# Editing a minibinder against a carboxymuconolactone decarboxylase family protein

The starting design is a 65-residue minibinder with two helices resting on its target, a carboxymuconolactone decarboxylase family protein from Actinomycetes. All structures and effects on binding described here are computed by a model, not measured.

Target: MARIPYPDEGSLSGKVRAVLDQMPRRVGVTSMIAYSPSLAVSCMQTVKDQFTALELPDRDREVVILTVATLTECEYEWIQHVDLSEAVGISPTARESIRSKDFGADTLTARDRIIITFVSEIVDKPRVGDEVFAEVREVFTPREIVELIRVAGFYWSLARFLTVLDVDIDEPDGLASITAASRLDIP

Starting design: SVTKKEIKKRLTKILRKLAVFYMRKEKEKALNGDDGDDDEDKRLKAILNSLADLYFELDEEIKNE

Here is the predicted structure of the unmutated complex.
Amino acid sequence: MARIPYPDEGSLSGKVRAVLDQMPRRVGVTSMIAYSPSLAVSCMQTVKDQFTALELPDRDREVVILTVATLTECEYEWIQHVDLSEAVGISPTARESIRSKDFGADTLTARDRIIITFVSEIVDKPRVGDEVFAEVREVFTPREIVELIRVAGFYWSLARFLTVLDVDIDEPDGLASITAASRLDIP
Amino acid sequence: SVTKKEIKKRLTKILRKLAVFYMRKEKEKALNGDDGDDDEDKRLKAILNSLADLYFELDEEIKNE
């Protein structure tokens, strides 16, 4: 049960309404962020860009997101990404390894473990250690490194937003809602 | 006969594949510096939006059973 009410439909700015009406349904996160028209629009633009405009492969992006969801204990974020992670090649056993924090499991690739270690230090420390960063530099381009960091930070912040406000989980899988962000026309 | 839950499962597979196809197509355009929507892009968008609407309509019918 959310800790503050969701905004009235009648109170939404025309700009926010025009974006949200392109979604198949109002969902918890987009409804709650809509109290702030400017942050709502920029948040949805960022989500769209992360799905449609990164050099970072979509599997790697989803490994970041699932790791952040696990480390922040954000069930909303986890559930929203189960189906998309499956679609981009993260097996159920790999997801279970991430969920249980079994980060050395054979179900995870060497590349997956590099991402998970990097994200874990981003979440836990103000600065990633030199050995971990050197390993990341060997595997990822500078653009991909920036994208890894920005995706991890975005979903960490979103996880806190969702958890602090106890935002309701609307759908058991989130597939239709979360992928619809990729199709938004944002003014 | 096919249950509504089974139909939703089949629809989920179609929506998943087509949504990922759309996202990868857009990513390829962005990486190549292309920023135009052509008529095919608009049609694929409309199809995906219709499938998403159907997905939620079916989900609601299952919840109301």
């Amino acid at each position: 049960m959310a800790r503050i009410p969701y905004p009235d439909e009648g109170s939404l700015s025309g700009k926010v309404r025009a974006v949200l009406d392109q979604m198949p349904r109002r969902v918890g996160v987009t409804s709650m962020i809509a109290y702030s028209p400017s942050l709502a629009v920029s948040c949805m633009q960022t989500v769209k860009d992360q799905f449609t405009a990164l050099e970072l492969p979509d599997r790697d992006r989803e490994v970041v997101i699932l790791t952040v969801a696990t480390l922040t204990e954000c069930e909303y974020e986890w559930i929203q990404h189960v189906d998309l992670s499956e679609a981009v090649g993260i097996s159920p056993t790999a997801r279970e390894s991430i969920r249980s924090k079994d980060f050395g499991a054979d179900t995870l690739t060497a590349r997956d473990r590099i991402i998970i270690t990097f994200v874990s230090e981003i979440v836990d420390k103000p600065r990633v250690g030199d050995e971990v960063f050197a390993e990341v530099r060997e595997v990822f381009t500078p653009r991909e490194i920036v994208e890894l960091i920005r995706v991890a930070g975005f979903y960490w912040s979103l996880a806190r937003f969702l958890t602090v406000l106890d935002v309701d989980i609307d759908e058991p899988d989130g597939l239709a809602s979360i992928t619809a962000a990729s199709r938004l026309d944002i003014p | 006969s096919v249950t509504k839950k089974e139909i939703k499962k089949r629809l989920t597979k179609i929506l998943r594949k087509l949504a990922v196809f759309y996202m990868r197509k857009e990513k390829e355009k962005a990486l190549n510096g292309d920023d135009g929507d052509d008529d095919e892009d608009k049609r694929l968008k409309a199809i995906l939006n219709s499938l998403a609407d159907l997905y939620f309509e079916l989900d609601e019918e299952i919840k109301n059973e």

Binder helix 1 runs from target Leu175 and Thr179, past Asp83 and Phe51, to the stretch from Thr52 to Asp58. Helix 2 meets target Arg183, Asp173 and the loop bearing Pro24 and Arg25. Every edit below is in the binder.

## R16Q and A19I

Problem: Arg16 forms a salt bridge with target Asp83, and Ala19 touches target Thr179. What do glutamine and isoleucine do in their places?

Solution: Predicted binding is improved, making this mutant the best design so far. Gln16 hydrogen-bonds to the Asp83 backbone, Ile19 stays against Thr179, and binder Val20 and Met23 reach target Ala87 and Leu84. Helix 1 may sit more snugly, through either edit or both.

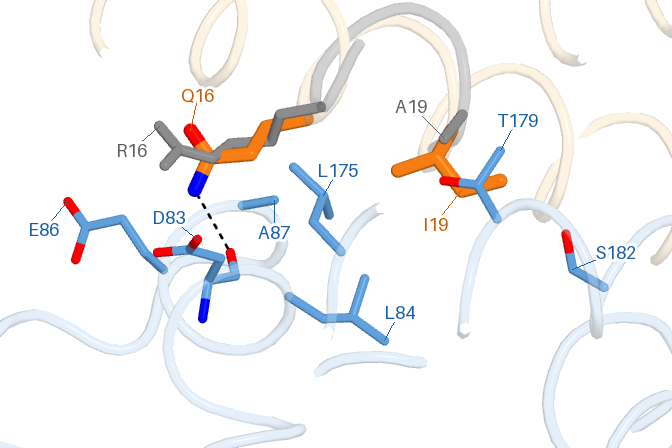
R16Q and A19I near target Asp83, Ala87, Leu175 and Thr179, with old side chains gray, new ones orange and target residues blue. The close-ups each come from a single predicted structure, whose polar contacts are dashed; the text goes by what most predictions agree on, which may be fewer bonds.

## Y22N, N49E and D59M

Problem: Tyr22 lies against target Ser182 and Arg183, Asn49 hydrogen-bonds to Arg183, and Asp59 sits near the like-charged target Asp173. How does replacing all three fare?

Solution: The mutant is expected to be a much weaker binder. Met59 touches target Pro172 and Asp173, but Asn22 only grazes its partners and Glu49 forms no salt bridge. A looser hold on Arg183 is a plausible cause.

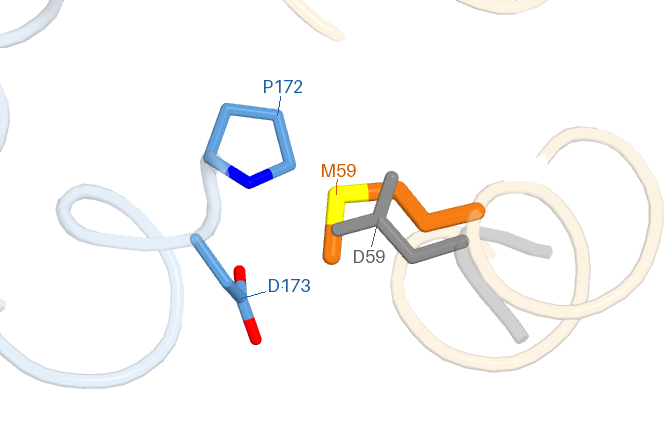
D59M beside target Pro172 and Asp173.

## A52Y, F56I and E60D

Problem: Ala52 skims target Ala176 and Thr179, Phe56 covers target Pro24 and Arg25, and Glu60 pairs with Arg25. What if the aromatic bulk moves to position 52 and the acid shortens?

Solution: Predicted binding is sharply reduced. Tyr52 reaches Pro24 and Ala176, and Asp60 keeps the salt bridge, but Ile56 loses Arg25. Binder Leu15 and Leu48 also lose contacts, suggesting that the new shapes disturb the fit of both helices.

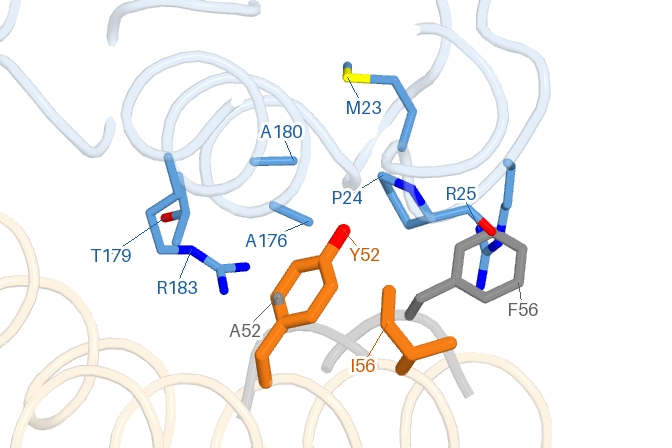
F56I and A52Y near target Pro24, Arg25 and Ala176.

## M23F, A52V and D59S

Problem: Met23 touches target Phe51, Leu84 and Ser182, Ala52 hardly reaches the target, and Asp59 neighbors target Asp173. How do phenylalanine, valine and serine compare?

Solution: This mutant is expected to be a stronger binder and becomes the best design so far. Phe23 adds target Thr52 and Asp58 to its contacts, and Val52 meets target Pro24, Ala176 and Thr179. Ser59 replaces charge repulsion with a hydrogen bond to Asp173. Fuller packing and better-matched polarity may both contribute.

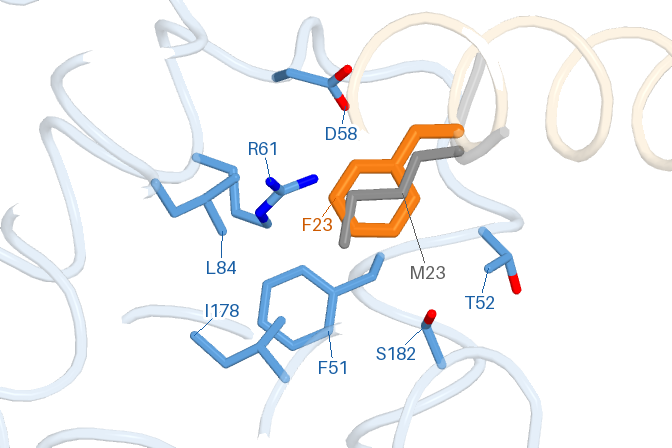
M23F among target Phe51, Thr52, Asp58, Leu84 and Ser182.

## K27H and F56N

Problem: Lys27 hydrogen-bonds to the target backbone at Thr52, Leu54 and Leu56 and pairs with target Asp58. Phe56 rests on target Pro24, Arg25, Asp173 and Ala176. What follows from histidine and asparagine here?

Solution: The pair is predicted to impair binding severely, and the model cannot place the binder reliably. Histidine lacks lysine's reach and dependable charge, while asparagine lacks the ring's broad surface, so both helices may lose an anchor.

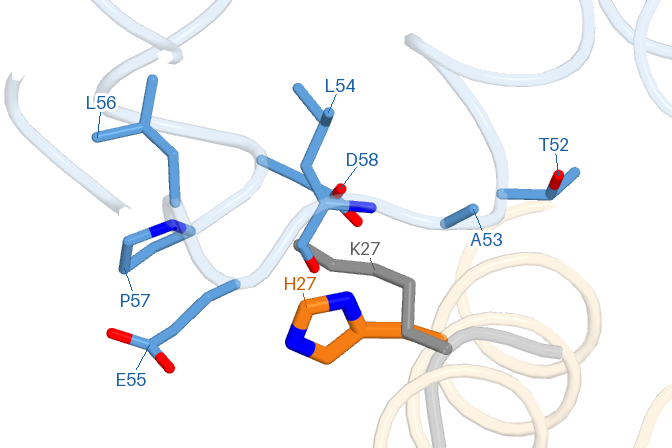
K27H near target Thr52, Leu54, Leu56 and Asp58.

## L15M, Q16K and L31Y

Problem: Leu15 touches target Leu175 and Ala176, Gln16 bonds to the target Asp83 backbone, and Leu31 brushes target Glu55. What do methionine, lysine and tyrosine bring?

Solution: The mutant is inferior by the score. Met15 keeps its partners, Tyr31 finds no lasting one, and Lys16 trades the backbone bond for salt bridges to target Asp83 and Glu86. These may not repay the lost bond and the contacts that binder Lys8 and Ser59 lose with target Asp173.

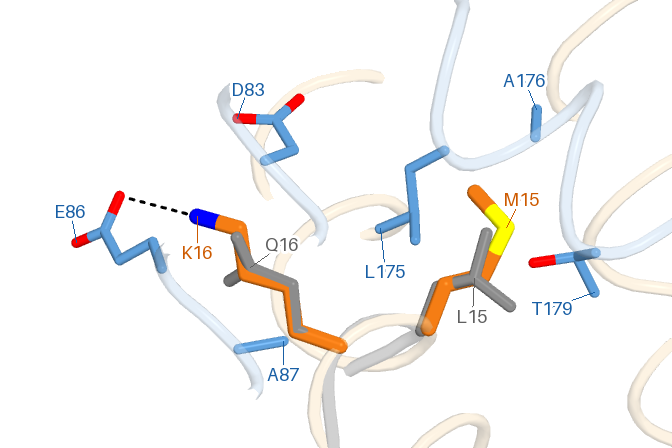
Q16K and L15M near target Asp83, Glu86, Leu175 and Ala176.

## Y22F, A30L and K45E

Problem: Tyr22 meets target Ser182 and Arg183, Ala30 touches target Ala53, and Lys45 grazes Arg183. What happens on removing a hydroxyl, adding bulk and reversing a charge?

Solution: Predicted binding is greatly reduced. Phe22 and Leu30 keep their partners, and Glu45 gains a salt bridge to Arg183. However, binder Lys27 loses its backbone hydrogen bond to target Thr52, perhaps because the larger Leu30 nudges that end of the helix away.

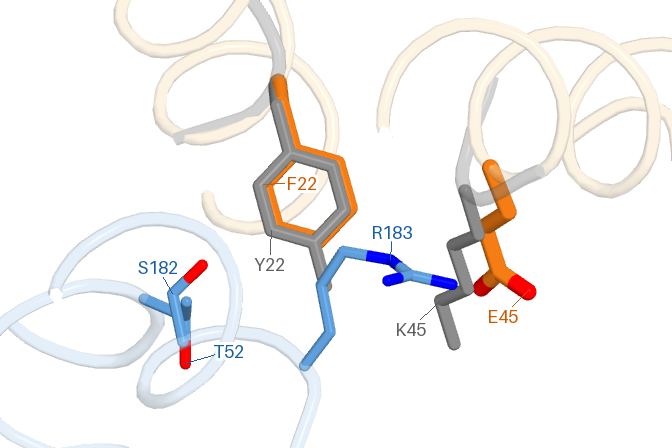
Y22F and K45E near target Thr52, Ser182 and Arg183.

## I19F and V20I

Problem: Ile19 sits on target Thr179 and Val20 on target Ala87. What is the effect of enlarging both?

Solution: A much weaker binder is expected. Ile20 keeps Ala87 and Phe19 adds target Leu175, but binder Leu15, Tyr22 and Phe23 each lose contact with a partner. The extra bulk probably props helix 1 off the surface.

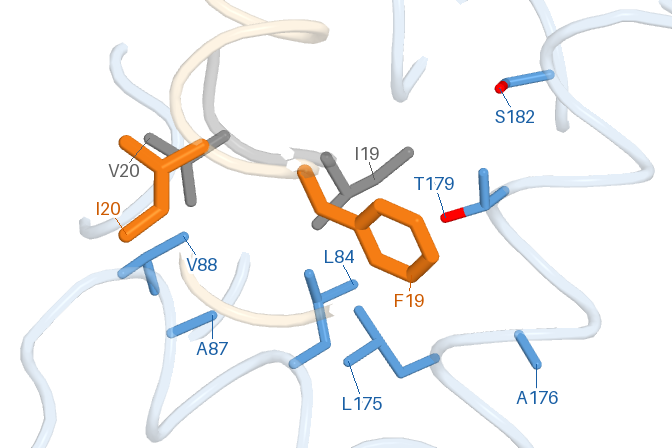
I19F and V20I near target Ala87, Leu175 and Thr179.

## Y55H and K63Y

Problem: Tyr55 lies on target Asp173 and Ala176, while Lys63 is near the like-charged target Arg25. How do histidine and tyrosine perform?

Solution: Predicted binding is essentially unchanged, and the edits are not kept. His55 retains both partners and hydrogen-bonds to Asp173, while Tyr63 makes no consistent contact. One polar ring seems able to stand in for another at position 55.

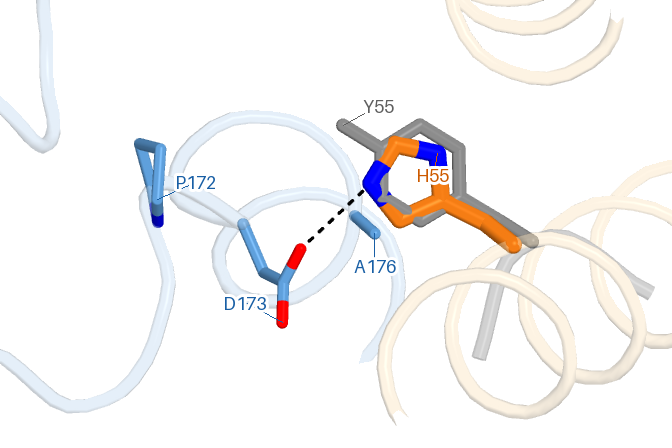
Y55H beside target Pro172, Asp173 and Ala176.

## A30V and F56P

Problem: Ala30 touches target Ala53, and Phe56 spans target Pro24, Arg25, Asp173 and Ala176. What do valine and proline do here?

Solution: The mutant is far inferior by the score, and its placement is uncertain. Proline removes the aromatic ring and tends to break helices, a likely cause, although valine may also crowd Ala53.

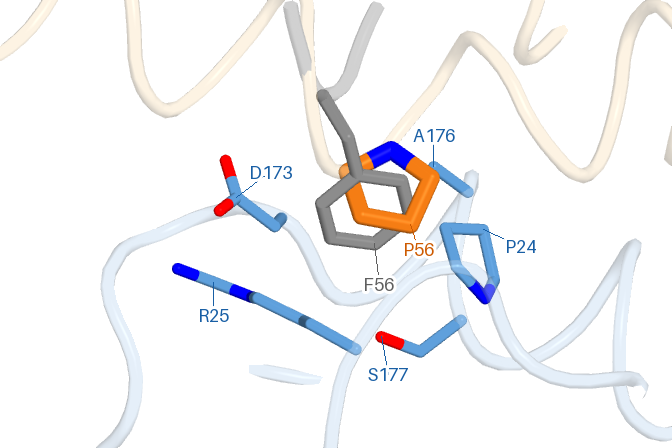
F56P laid onto the earlier design's pose, near target Pro24, Arg25 and Ala176.

## E26D, K45S and Y55L

Problem: Glu26 touches target Thr52, Lys45 skims target Arg183, and Tyr55 covers target Asp173 and Ala176. How do smaller side chains fare?

Solution: They are predicted to impair binding greatly, and no trustworthy arrangement emerges. Leucine offers Asp173 no polar group, and aspartate and serine favor helices less than the residues they replace. Any of these could matter.

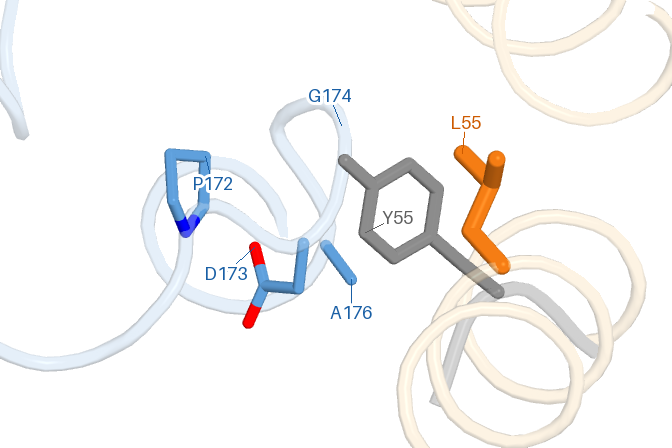
Y55L near target Asp173 and Ala176.

## L48I, D53T and F56L

Problem: Leu48 touches target Thr179 and Arg183, Asp53 grazes target Pro24, and Phe56 covers Pro24 and target Arg25. What comes of isoleucine, threonine and leucine?

Solution: Predicted binding is reduced. Ile48 loses Thr179, Thr53 has no stable partner, and Leu56 keeps Pro24 but loses Arg25. Leucine seems to replace only part of the ring's surface, though the other edits may share the cost.

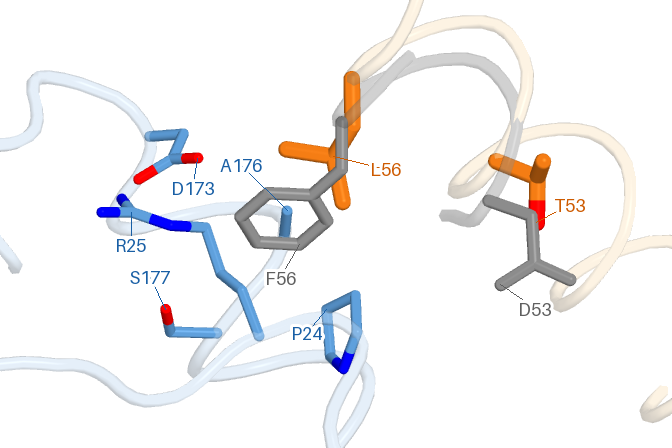
F56L and D53T near target Pro24, Arg25 and Ala176.

## F21K and N49D

Problem: Phe21 makes no regular contact with the target, and Asn49 hydrogen-bonds to target Arg183. What if both become charged?

Solution: The mutant is superior by the score and becomes the best design so far. Asp49 forms a salt bridge with Arg183, while Lys21 stays off the interface. The charge pair is the likelier reason, but neither edit is tested alone. The earlier, longer Glu49 made no such bridge, so geometry probably matters too.

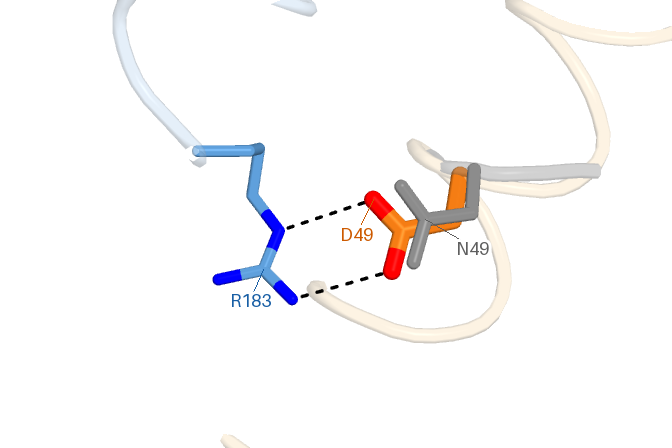
N49D beside target Arg183.

## F23R and E60V

Problem: Phe23 sits among target Phe51, Thr52, Asp58, Leu84 and Ser182, and Glu60 brushes target Arg25. How do arginine and valine compare?

Solution: This mutant is expected to be a far weaker binder. Arg23 pairs with Asp58 and bonds to the Phe51 backbone, but loses Leu84 and Ser182 and approaches the positive target Arg61. Val60 has no lasting contact, and binder Lys27 loses its backbone bond to Thr52. A charge appears ill-suited to this partly hydrophobic site.

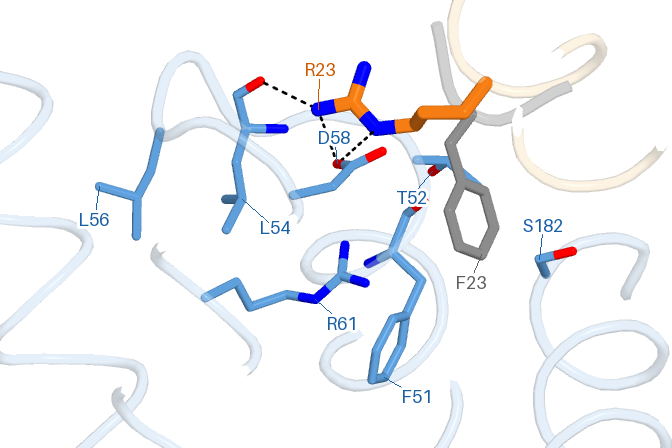
F23R near target Phe51, Asp58 and Arg61.

## Y22Q, F23M and G36D

Problem: Tyr22 leans on target Arg183, Phe23 occupies the site by target Phe51, and loop residue Gly36 is off the interface. What results from replacing both rings and making the loop more acidic?

Solution: The edits are predicted to impair binding. Gln22 hardly reaches Arg183, Met23 keeps only target Phe51 and Leu84, and Asp36 finds no partner. Lost aromatic packing is the probable cause.

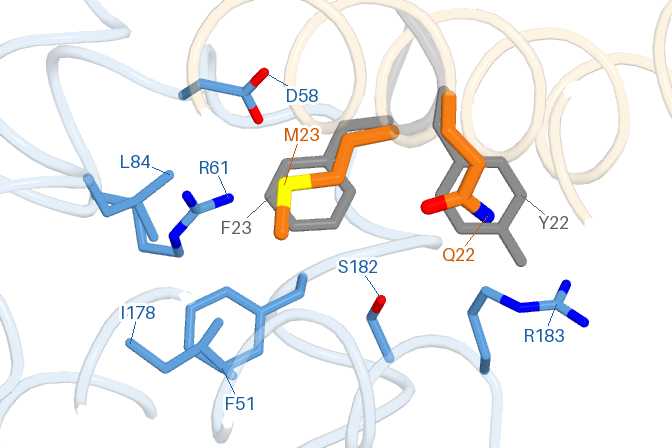
F23M and Y22Q near target Phe51, Leu84, Ser182 and Arg183.

## E26M and F56N

Problem: Glu26 touches target Thr52, and Phe56 lies on target Pro24, Arg25, Ala176 and Ser177. What do methionine and asparagine change?

Solution: Predicted binding is strongly reduced. The binder shifts, Met26 loses Thr52, and Asn56 merely grazes Ala176. Every mutant lacking Phe56 fares worse, which suggests that its ring steadies helix 2, although it is never changed alone.

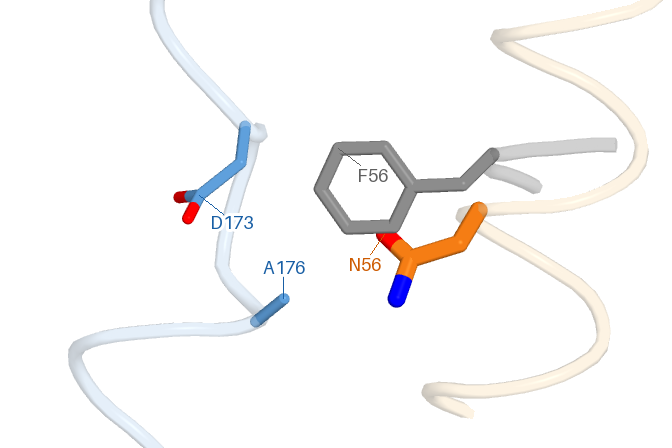
F56N near target Asp173 and Ala176, with the old binder laid onto the new pose.

## K8R and L15I

Problem: Lys8 pairs with target Asp173, and Leu15 touches target Leu175, Ala176 and Thr179. How do their close chemical relatives fare?

Solution: Predicted binding is about the same, so the best design so far stands. Arg8 gives up the salt bridge and skims target Pro172, while Ile15 keeps only Leu175. The lost contacts seem to contribute little.

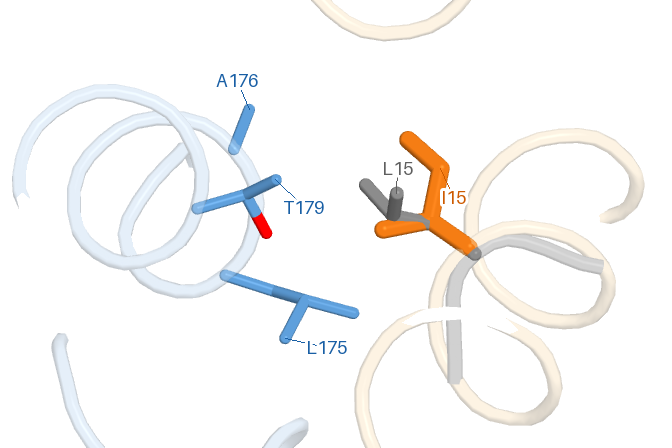
L15I near target Leu175, Ala176 and Thr179.

## L15M, D49Y and Y55H

Problem: Leu15 touches target Leu175, Ala176 and Thr179, Asp49 pairs with target Arg183, and Tyr55 lies on target Asp173 and Ala176. What do methionine, tyrosine and histidine offer?

Solution: The mutant is expected to be a weaker binder. Met15 loses Thr179, His55 keeps its partners, and Tyr49 touches Arg183 without pairing charges. Binder Tyr22 also loses Arg183. Since His55 appeared tolerated earlier, the missing salt bridge is the leading suspect.

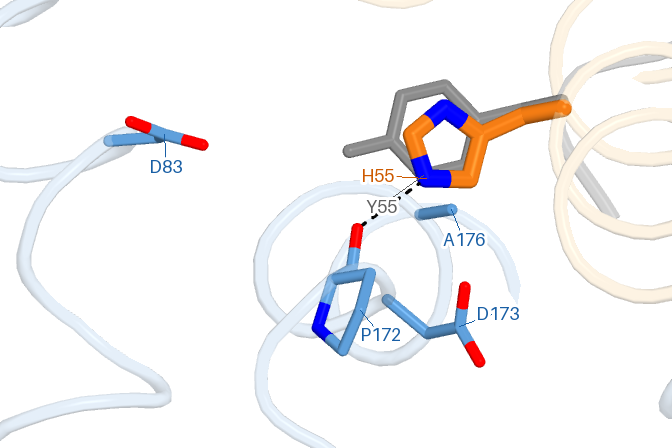
Y55H near target Asp173 and Ala176.

## What this target wants from a binder

The best design overall carries R16Q, A19I, F21K, M23F, N49D, A52V and D59S. Its modelled interface is confident, and it is expected to be a much stronger binder than the start.

Final design: SVTKKEIKKRLTKILQKLIVKYFRKEKEKALNGDDGDDDEDKRLKAILDSLVDLYFELSEEIKNE

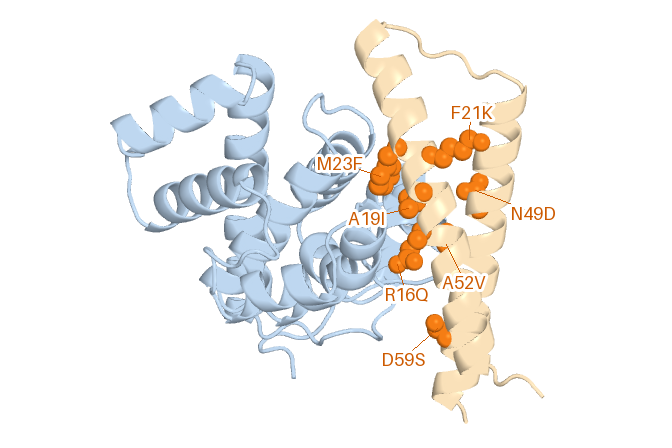
The final complex, with the target pale blue, the binder pale orange and side chains that differ from the start as orange spheres.

Because the edits come in groups, each position's role is inferred. On binder helix 1, the predictions favor Gln16 against the target Asp83 backbone, mid-sized hydrophobic residues at 19 and 20, and Tyr22 on target Arg183. They also favor Phe23 by target Phe51 and Leu84, Lys27 reaching target Asp58 and the nearby backbone, and a small residue at 30.

On helix 2, they favor Asp49 opposite target Arg183, a compact Val52, a polar ring at 55, Phe56 over target Pro24 and Arg25, and a small, neutral hydrogen-bond donor at 59 facing target Asp173.

They disfavor removing the rings at 22, 23 and 56, adding more bulk at 19, 20 or 30, and gaining a salt bridge at the expense of packing or backbone hydrogen bonds.